Mutating a minibinder against a Corynebacterium phocae protein

The target is the pyridoxamine 5'-phosphate oxidase putative domain-containing protein of Corynebacterium phocae.

Target sequence: MKPLALELVSALQLGNAIWFQRDPPFPSQVPHIFIIVGKMNDSFLCVHATSQIERSEQRIRGLCHTKDDPSKTYVVAGPEDSCLLSKTSLIDGNQVWALKAEELVEGYIKPAAGVAEPELLQRITGAIRKSDRHSPRVKKAVGSQF

Starting binder: MSDEEEKAMYIEELRKLSDKVEERKKTAKGKMKEKLRKLKVYLALTMYVIKVSPDMATIRRLVRMVKELYREIMSQ

Predicted complex (target, then binder):
Amino acid sequence: MKPLALELVSALQLGNAIWFQRDPPFPSQVPHIFIIVGKMNDSFLCVHATSQIERSEQRIRGLCHTKDDPSKTYVVAGPEDSCLLSKTSLIDGNQVWALKAEELVEGYIKPAAGVAEPELLQRITGAIRKSDRHSPRVKKAVGSQF
Amino acid sequence: MSDEEEKAMYIEELRKLSDKVEERKKTAKGKMKEKLRKLKVYLALTMYVIKVSPDMATIRRLVRMVKELYREIMSQ
Repeated sequence: MKPLALELVSALQLGNAIWFQRDPPFPSQVPHIFIIVGKMNDSFLCVHATSQIERSEQRIRGLCHTKDDPSKTYVVAGPEDSCLLSKTSLIDGNQVWALKAEELVEGYIKPAAGVAEPELLQRITGAIRKSDRHSPRVKKAVGSQF
Repeated sequence: MSDEEEKAMYIEELRKLSDKVEERKKTAKGKMKEKLRKLKVYLALTMYVIKVSPDMATIRRLVRMVKELYREIMSQ
């Protein structure tokens, strides 16, 4: 029944989200909300939210994957910005995960509360495009309808 | 029947199937338990898509496919 997994995940769209957990290199200690921000080949491009804001900010500034201000490569947002967030969180635009349908199913924990708002998606897309970690193909794919 | 009424019908129907899968999972072992775990994920993802998608043709197709998978697994 492999066609169901492909059909189901192909119905997921930009801004759709799930609570997700897999072994490293993914954030593995607890489930995190993963937000679909694009698609490339047969993979969804996803970002995740973390509550470890200060530690993440220090890491991002230290690595500095941009010629611009490193703070432009991540988004800090909270419940006032998105139904997906229960508390103030950081979304690291330097970390984009490419996940196939089977990988989303394997790591699925529970459904998200809704869909990412267009303004949040624009902020995330901008942060990803500022990072020098991503290829031009990835930067073109994020934020695009599919 | 309106699209919202149709969606509500599917969600309730799939929720009942999910409950039956969870009940059987309690006594299942090994390979069967893993099949039931995945079936529950497919049911949950289908219900999420029903809630957030405007595409009723896709929704109807997904509901048919997940019910077929349910029958196949639960008959084992």

Every structure and every statement about binding here comes from a computed prediction, not a measurement.

The first variant carries R37K, R61K and M65H. In the starting binder, R37 on helix 2 forms a salt bridge with target E106. On helix 3, R61 forms one with target E7, and M65 lies against target P3, L4 and E7. Together the mutations are predicted to destabilize the complex, so the starting binder remains the parent. K37 loses its salt bridge, K61 keeps its own, and H65 trades methionine's nonpolar contacts for a hydrogen bond to E7. That trade may be costly, despite new binder contacts with target M1, but no mutation is isolated.

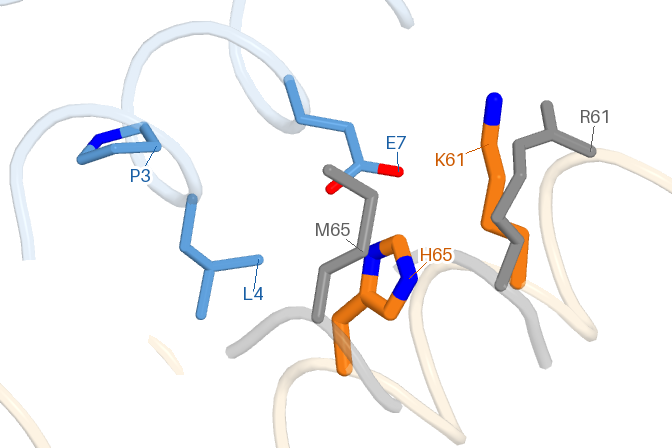
M65H and R61K near target P3, L4 and E7, with old side chains in gray, new ones in orange and target residues in blue. These views use one predicted model apiece and draw its polar contacts as dashes; the text counts only contacts that most of the models share.

Next come K38N, T58W and V66I. Binder K38 only grazes target E106 and T58 only grazes target A11, while V66 rests against target L4. The set is predicted to be very harmful. No reliable binding arrangement emerges, so there are no new contacts to read. The much larger tryptophan or the slightly larger isoleucine could crowd helix 3 against the target.

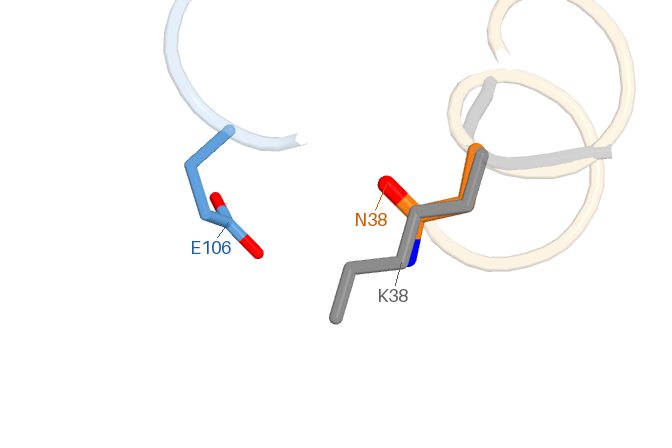
K38N near target E106, with the variant laid onto the parent's pose.

A44K replaces a helix 2 alanine that sits against target Y108. It is predicted to destabilize the complex severely. The lysine makes only glancing contact with Y108, and binder M65 loses target P3. A long, charged side chain probably fits poorly where a methyl group meets an aromatic ring.

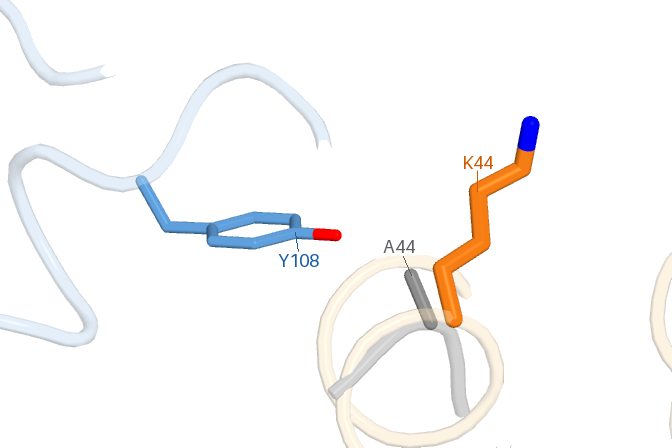
A44K beside target Y108.

Another variant combines A44M, Y48I and E68V. Binder A44 contacts target Y108, and E68 brushes target M1. Binder Y48 lies against target L12, N16, P111 and A112 and hydrogen bonds to the backbone of A17 and G114. The predicted effect is harmful. The binder shifts, with M44 meeting target V105, I48 meeting V105 and Y108, and V68 making no lasting contact. Isoleucine cannot make the tyrosine's hydrogen bonds, a plausible cost, though the added bulk at 44 may also matter.

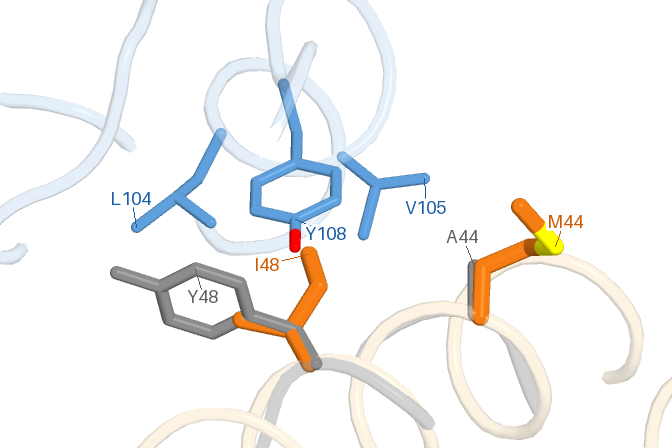
Y48I and A44M near target L104, V105 and Y108, with the parent laid onto the new pose.

M65F changes only the methionine that lies against target P3, L4 and E7. The complex is predicted to be strongly destabilized, and the binder finds no dependable placement. Both residues are hydrophobic, so shape is the likelier problem: a flexible chain can follow the target's helix where a rigid ring may not. Histidine could have had the same difficulty.

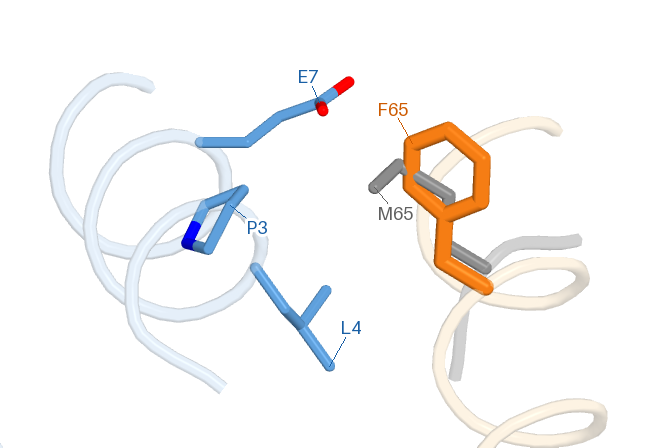
M65F near target P3, L4 and E7.

A44I puts a branched hydrophobic residue in place of the alanine facing target Y108. This is predicted to be harmful. I44 keeps Y108 and also reaches target P111, so the contacts alone do not explain the loss. Taken with lysine and methionine, it suggests that larger side chains here keep helix 2 from seating well.

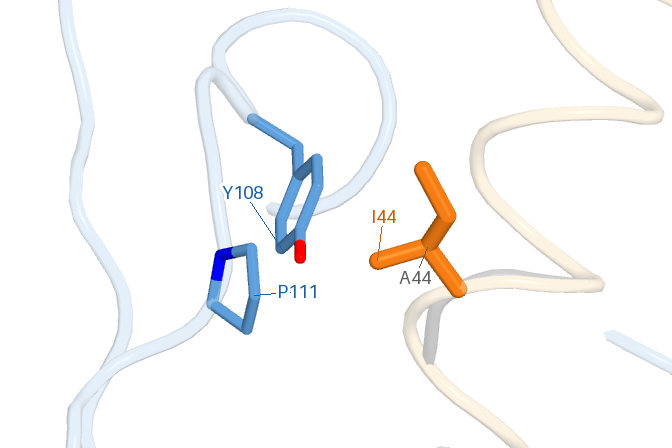
A44I beside target Y108 and P111.

K33R, K51R and V52T all fall on helix 2. Neither lysine has a persistent target contact, and V52 touches target V115. The combination is predicted to stabilize the complex and becomes the parent. The arginines also stay clear of the target, and T52 keeps V115. Threonine preserves valine's branched shape and adds a hydroxyl near target N16, but the contacts show no clear cause for the gain, and no one mutation can be credited.

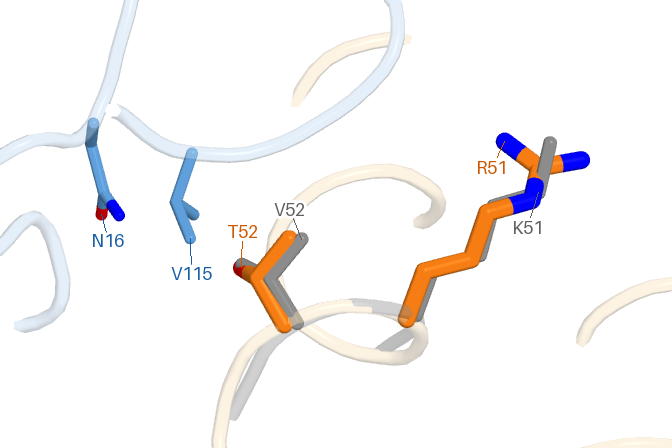
V52T and K51R near target N16 and V115.

On this parent, V66R replaces the valine resting against target L4. The prediction is a large destabilization. R66 forms a salt bridge with target E7, but binder R61 loses its own bridge to that glutamate, and binder Y48 loses target L12. The new arginine seems to displace an existing partner of E7 while giving up a snug nonpolar contact.

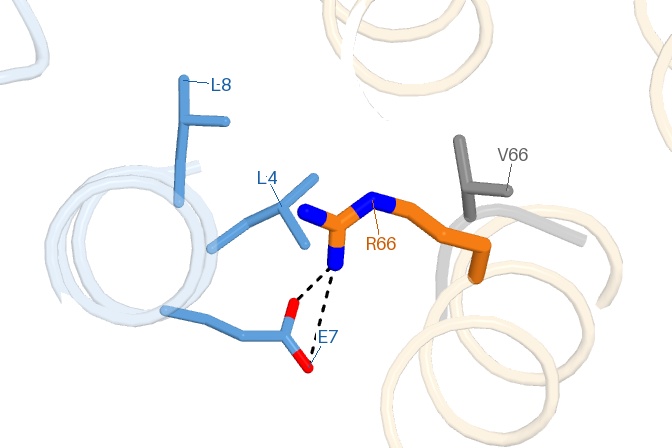
V66R near target L4, E7 and L8.

T46N, Y48H and V66K are made together. Binder T46 lightly touches target L8, and V66 contacts target L4. Binder Y48 meets target L12, N16 and A112 and hydrogen bonds to the backbone of A17 and G114. The variant is predicted to be severely harmful, with no trustworthy model of the complex. Lysine at 66 repeats the charge that arginine placed beside L4, and histidine is shorter than tyrosine, so there is more than one likely cause.

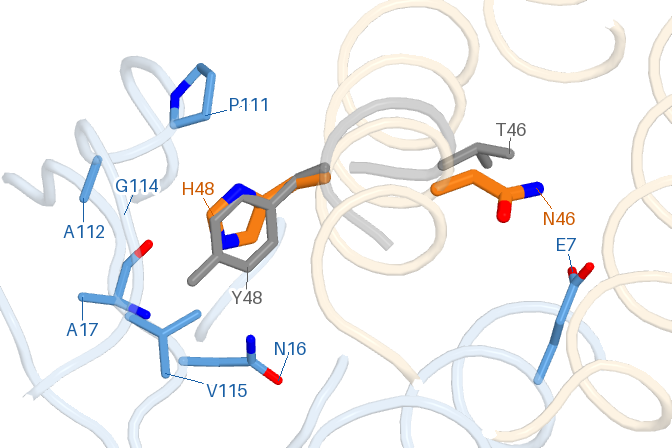
Y48H and T46N, with target E7, N16, A17, P111, A112, G114 and V115.

R37N shortens an arginine that, in the current parent, only skims target V105 and E106. The mutation is predicted to be helpful and is carried forward. N37 itself makes no regular target contact, but its neighbors on helix 2 rearrange. Binder V41 and Y42 leave target V105, A44 moves from target Y108 to P111, and T52 gains a hydrogen bond to target N16. Removing the long side chain may let the helix settle differently, and the original salt bridge to E106 appears dispensable.

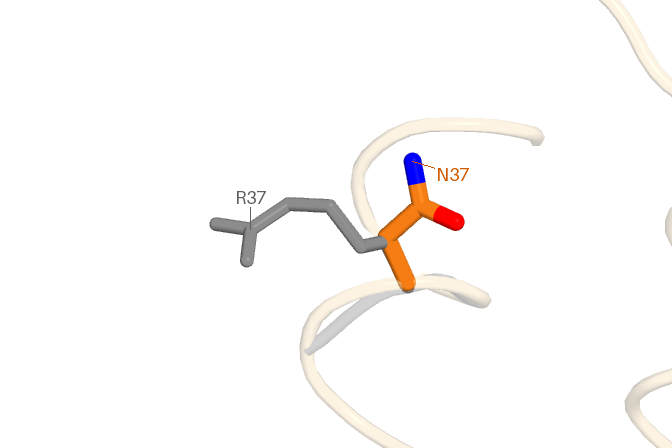
R37N, with the parent laid onto the new pose and no target residue close enough to draw.

E23A removes a helix 1 glutamate that has no sustained contact with the target. It is predicted to be harmless, with no real gain, and the parent is unchanged. A23 does not engage the target either, which probably explains why the lost charge matters so little.

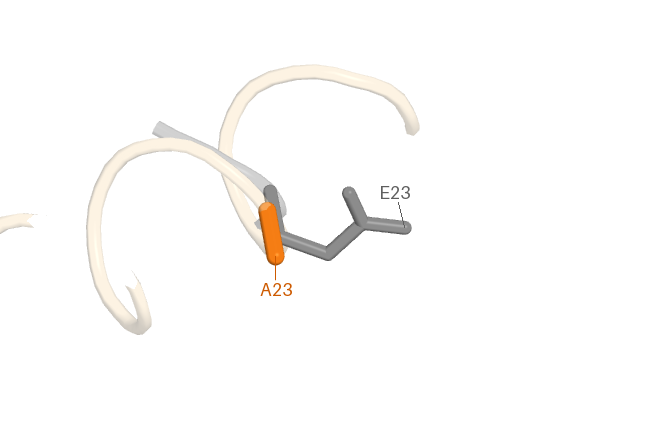
E23A, with no target residue close enough to draw.

The next variant has K38M, V49Y and R61D. In the parent, K38 touches target M1, V49 touches target A11, and R61 pairs with target E7. These mutations are predicted to destabilize the complex greatly. The binder adopts a different pose, with M38 against target G15, N16 and V115, Y49 against target K110 and P111, and D61 out of contact. Aspartate would repel E7, and tyrosine may be too large for the space over A11. Either could disfavor the original arrangement.

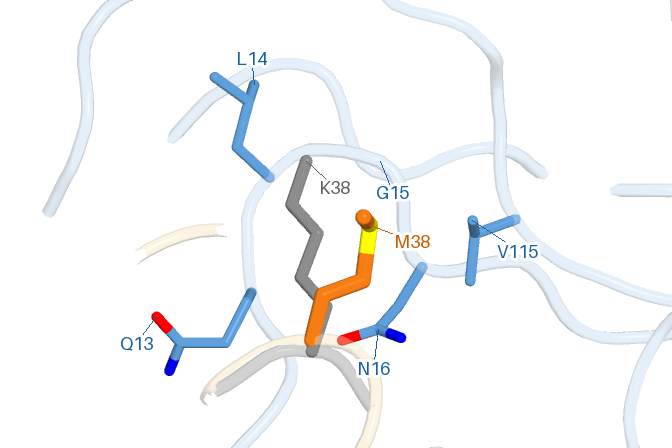
K38M near target Q13, L14, G15, N16 and V115, with the parent laid onto the new pose.

L45I, R61Q and L62A involve both contacting helices. Binder L45 lies against target L8 and Y108, R61 bridges to target E7, and L62 covers target E7 and L8. A strongly harmful effect is predicted. The pose shifts: I45 exchanges L8 for target L12, Q61 has no stable partner, and A62 hardly reaches target L8 and A11. Binder Y42 also loses target M1 and L4. Uncovering L8 while removing the salt bridge probably loosens the hold on the target's N-terminal helix, though the contributions cannot be separated.

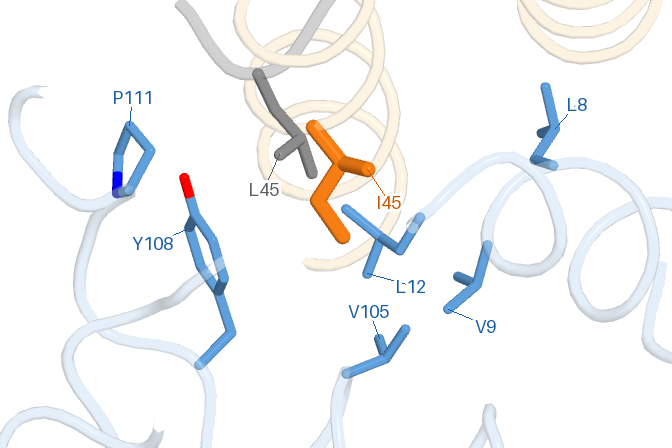
L45I among target L8, V9, L12, V105, Y108 and P111.

Y48T alters only the tyrosine, which now contacts target L12, N16, P111 and G114 and hydrogen bonds to the backbone of A17 and G114. It is predicted to destabilize the complex. T48 makes only faint contact with N16 and P111, and the hydrogen bonds are gone. Binder V49 picks up target L8 and T52 picks up target Q13, apparently without compensating. Threonine has a hydroxyl but seems too short to deliver it to the same backbone groups.

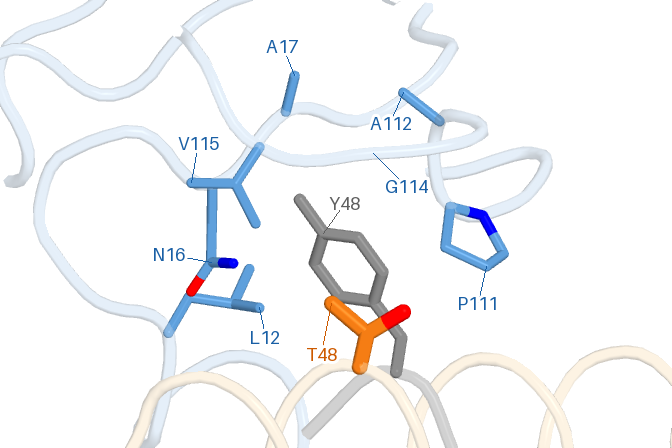
Y48T, with target L12, N16, A17, P111, A112, G114 and V115.

Y42K replaces a helix 2 tyrosine that lies across target M1, L4, A5 and L8. This variant is predicted to stabilize the complex and takes over as the parent. K42 keeps M1, L4 and L8, loses A5 and forms no salt bridge, so the contacts do not account for the gain. Lysine's methylene chain may supply enough nonpolar surface with less bulk, leaving its charged tip in solvent.

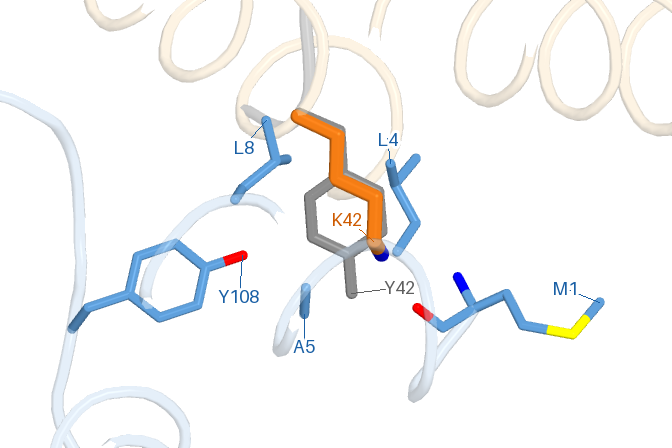
Y42K near target M1, L4, A5, L8 and Y108.

Y48N puts a small amide in place of the ring that contacts target L12, N16, P111 and G114 and hydrogen bonds to the backbone of A17 and G114. The change is predicted to be harmful. N48 hydrogen bonds through its own backbone to target N16 and also bonds to the backbone of target A112. Binder T52 gains contacts with target Q13 and N16, while K42 loses target M1. Substitute hydrogen bonds seem unable to make up for tyrosine's reach and broad ring.

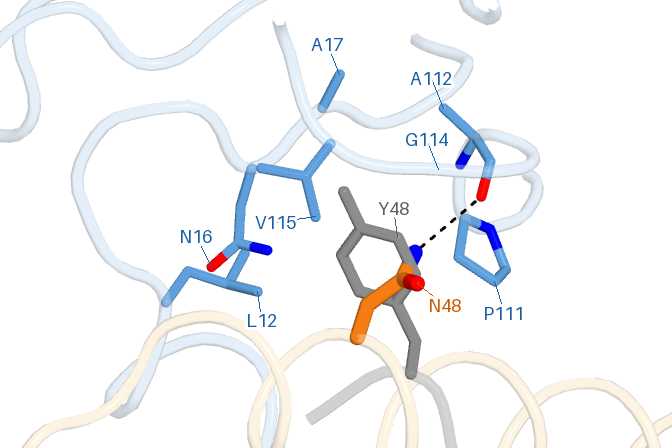
Y48N, with target L12, N16, A17, P111, A112, G114 and V115.

L45V, P54N and L69K are combined. Binder L45 sits against target L8, Y108 and P111, P54 lies in a loop without lasting target contact, and L69 touches target M1. The complex is predicted to be greatly destabilized, and its geometry is too uncertain to interpret. Valine may underfill the central hydrophobic site, lysine adds charge beside M1, and losing proline could loosen the loop.

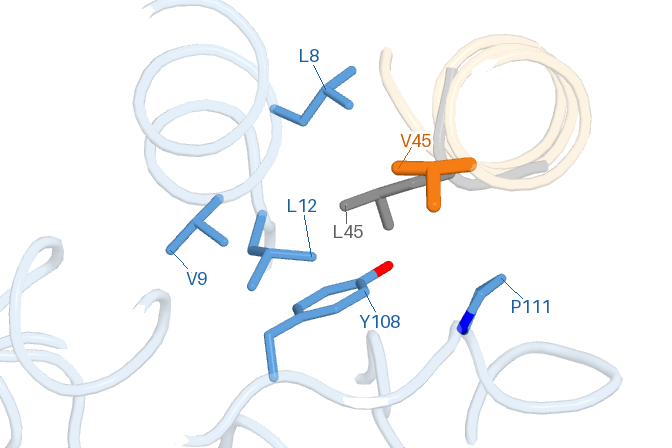
L45V near target L8, V9, L12, Y108 and P111.

The best design overall is the Y42K variant, which carries K33R, R37N, Y42K, K51R and V52T. Its interface is modelled with confidence, and the complex is predicted to be far more stable than with the starting binder.

Final binder: MSDEEEKAMYIEELRKLSDKVEERKKTAKGKMREKLNKLKVKLALTMYVIRTSPDMATIRRLVRMVKELYREIMSQ

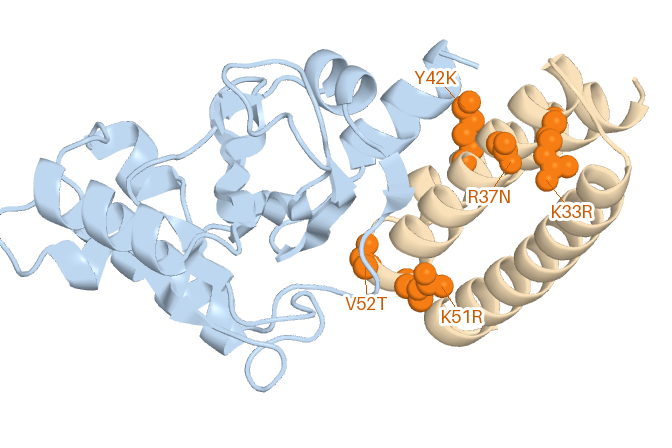
The final complex, with the target in pale blue, the binder in pale orange and the side chains that differ from the start as orange spheres.

The predictions favor a binder whose helices 2 and 3 cover the target's N-terminal nonpolar surface, from M1 through L4, L8 and A11, and extend to Y108 and P111. On helix 2, they favor tyrosine at 48, whose ring meets target L12, N16 and P111 while it hydrogen bonds to the backbone of A17 and G114. Position 44 does best as alanine. Lysine is preferred to tyrosine at 42, and asparagine to arginine at 37. Binder V41, L45, T46 and V49 complete the packing, and T52 offers a hydrogen bond to target N16 while touching V115, although none of these is tested alone.

On helix 3, the predictions favor flexible methionine at 65 and compact valine at 66, both against target L4. The best design also keeps R61 paired with target E7, L62 over L8 and L69 against M1. The changes to avoid are bulk at 44, a shorter residue at 48, a ring at 65 and positive charge at 66. Variants that replace L45, L62 or R61 are also predicted to do worse, but always in company with other mutations, so the case for keeping each is less direct.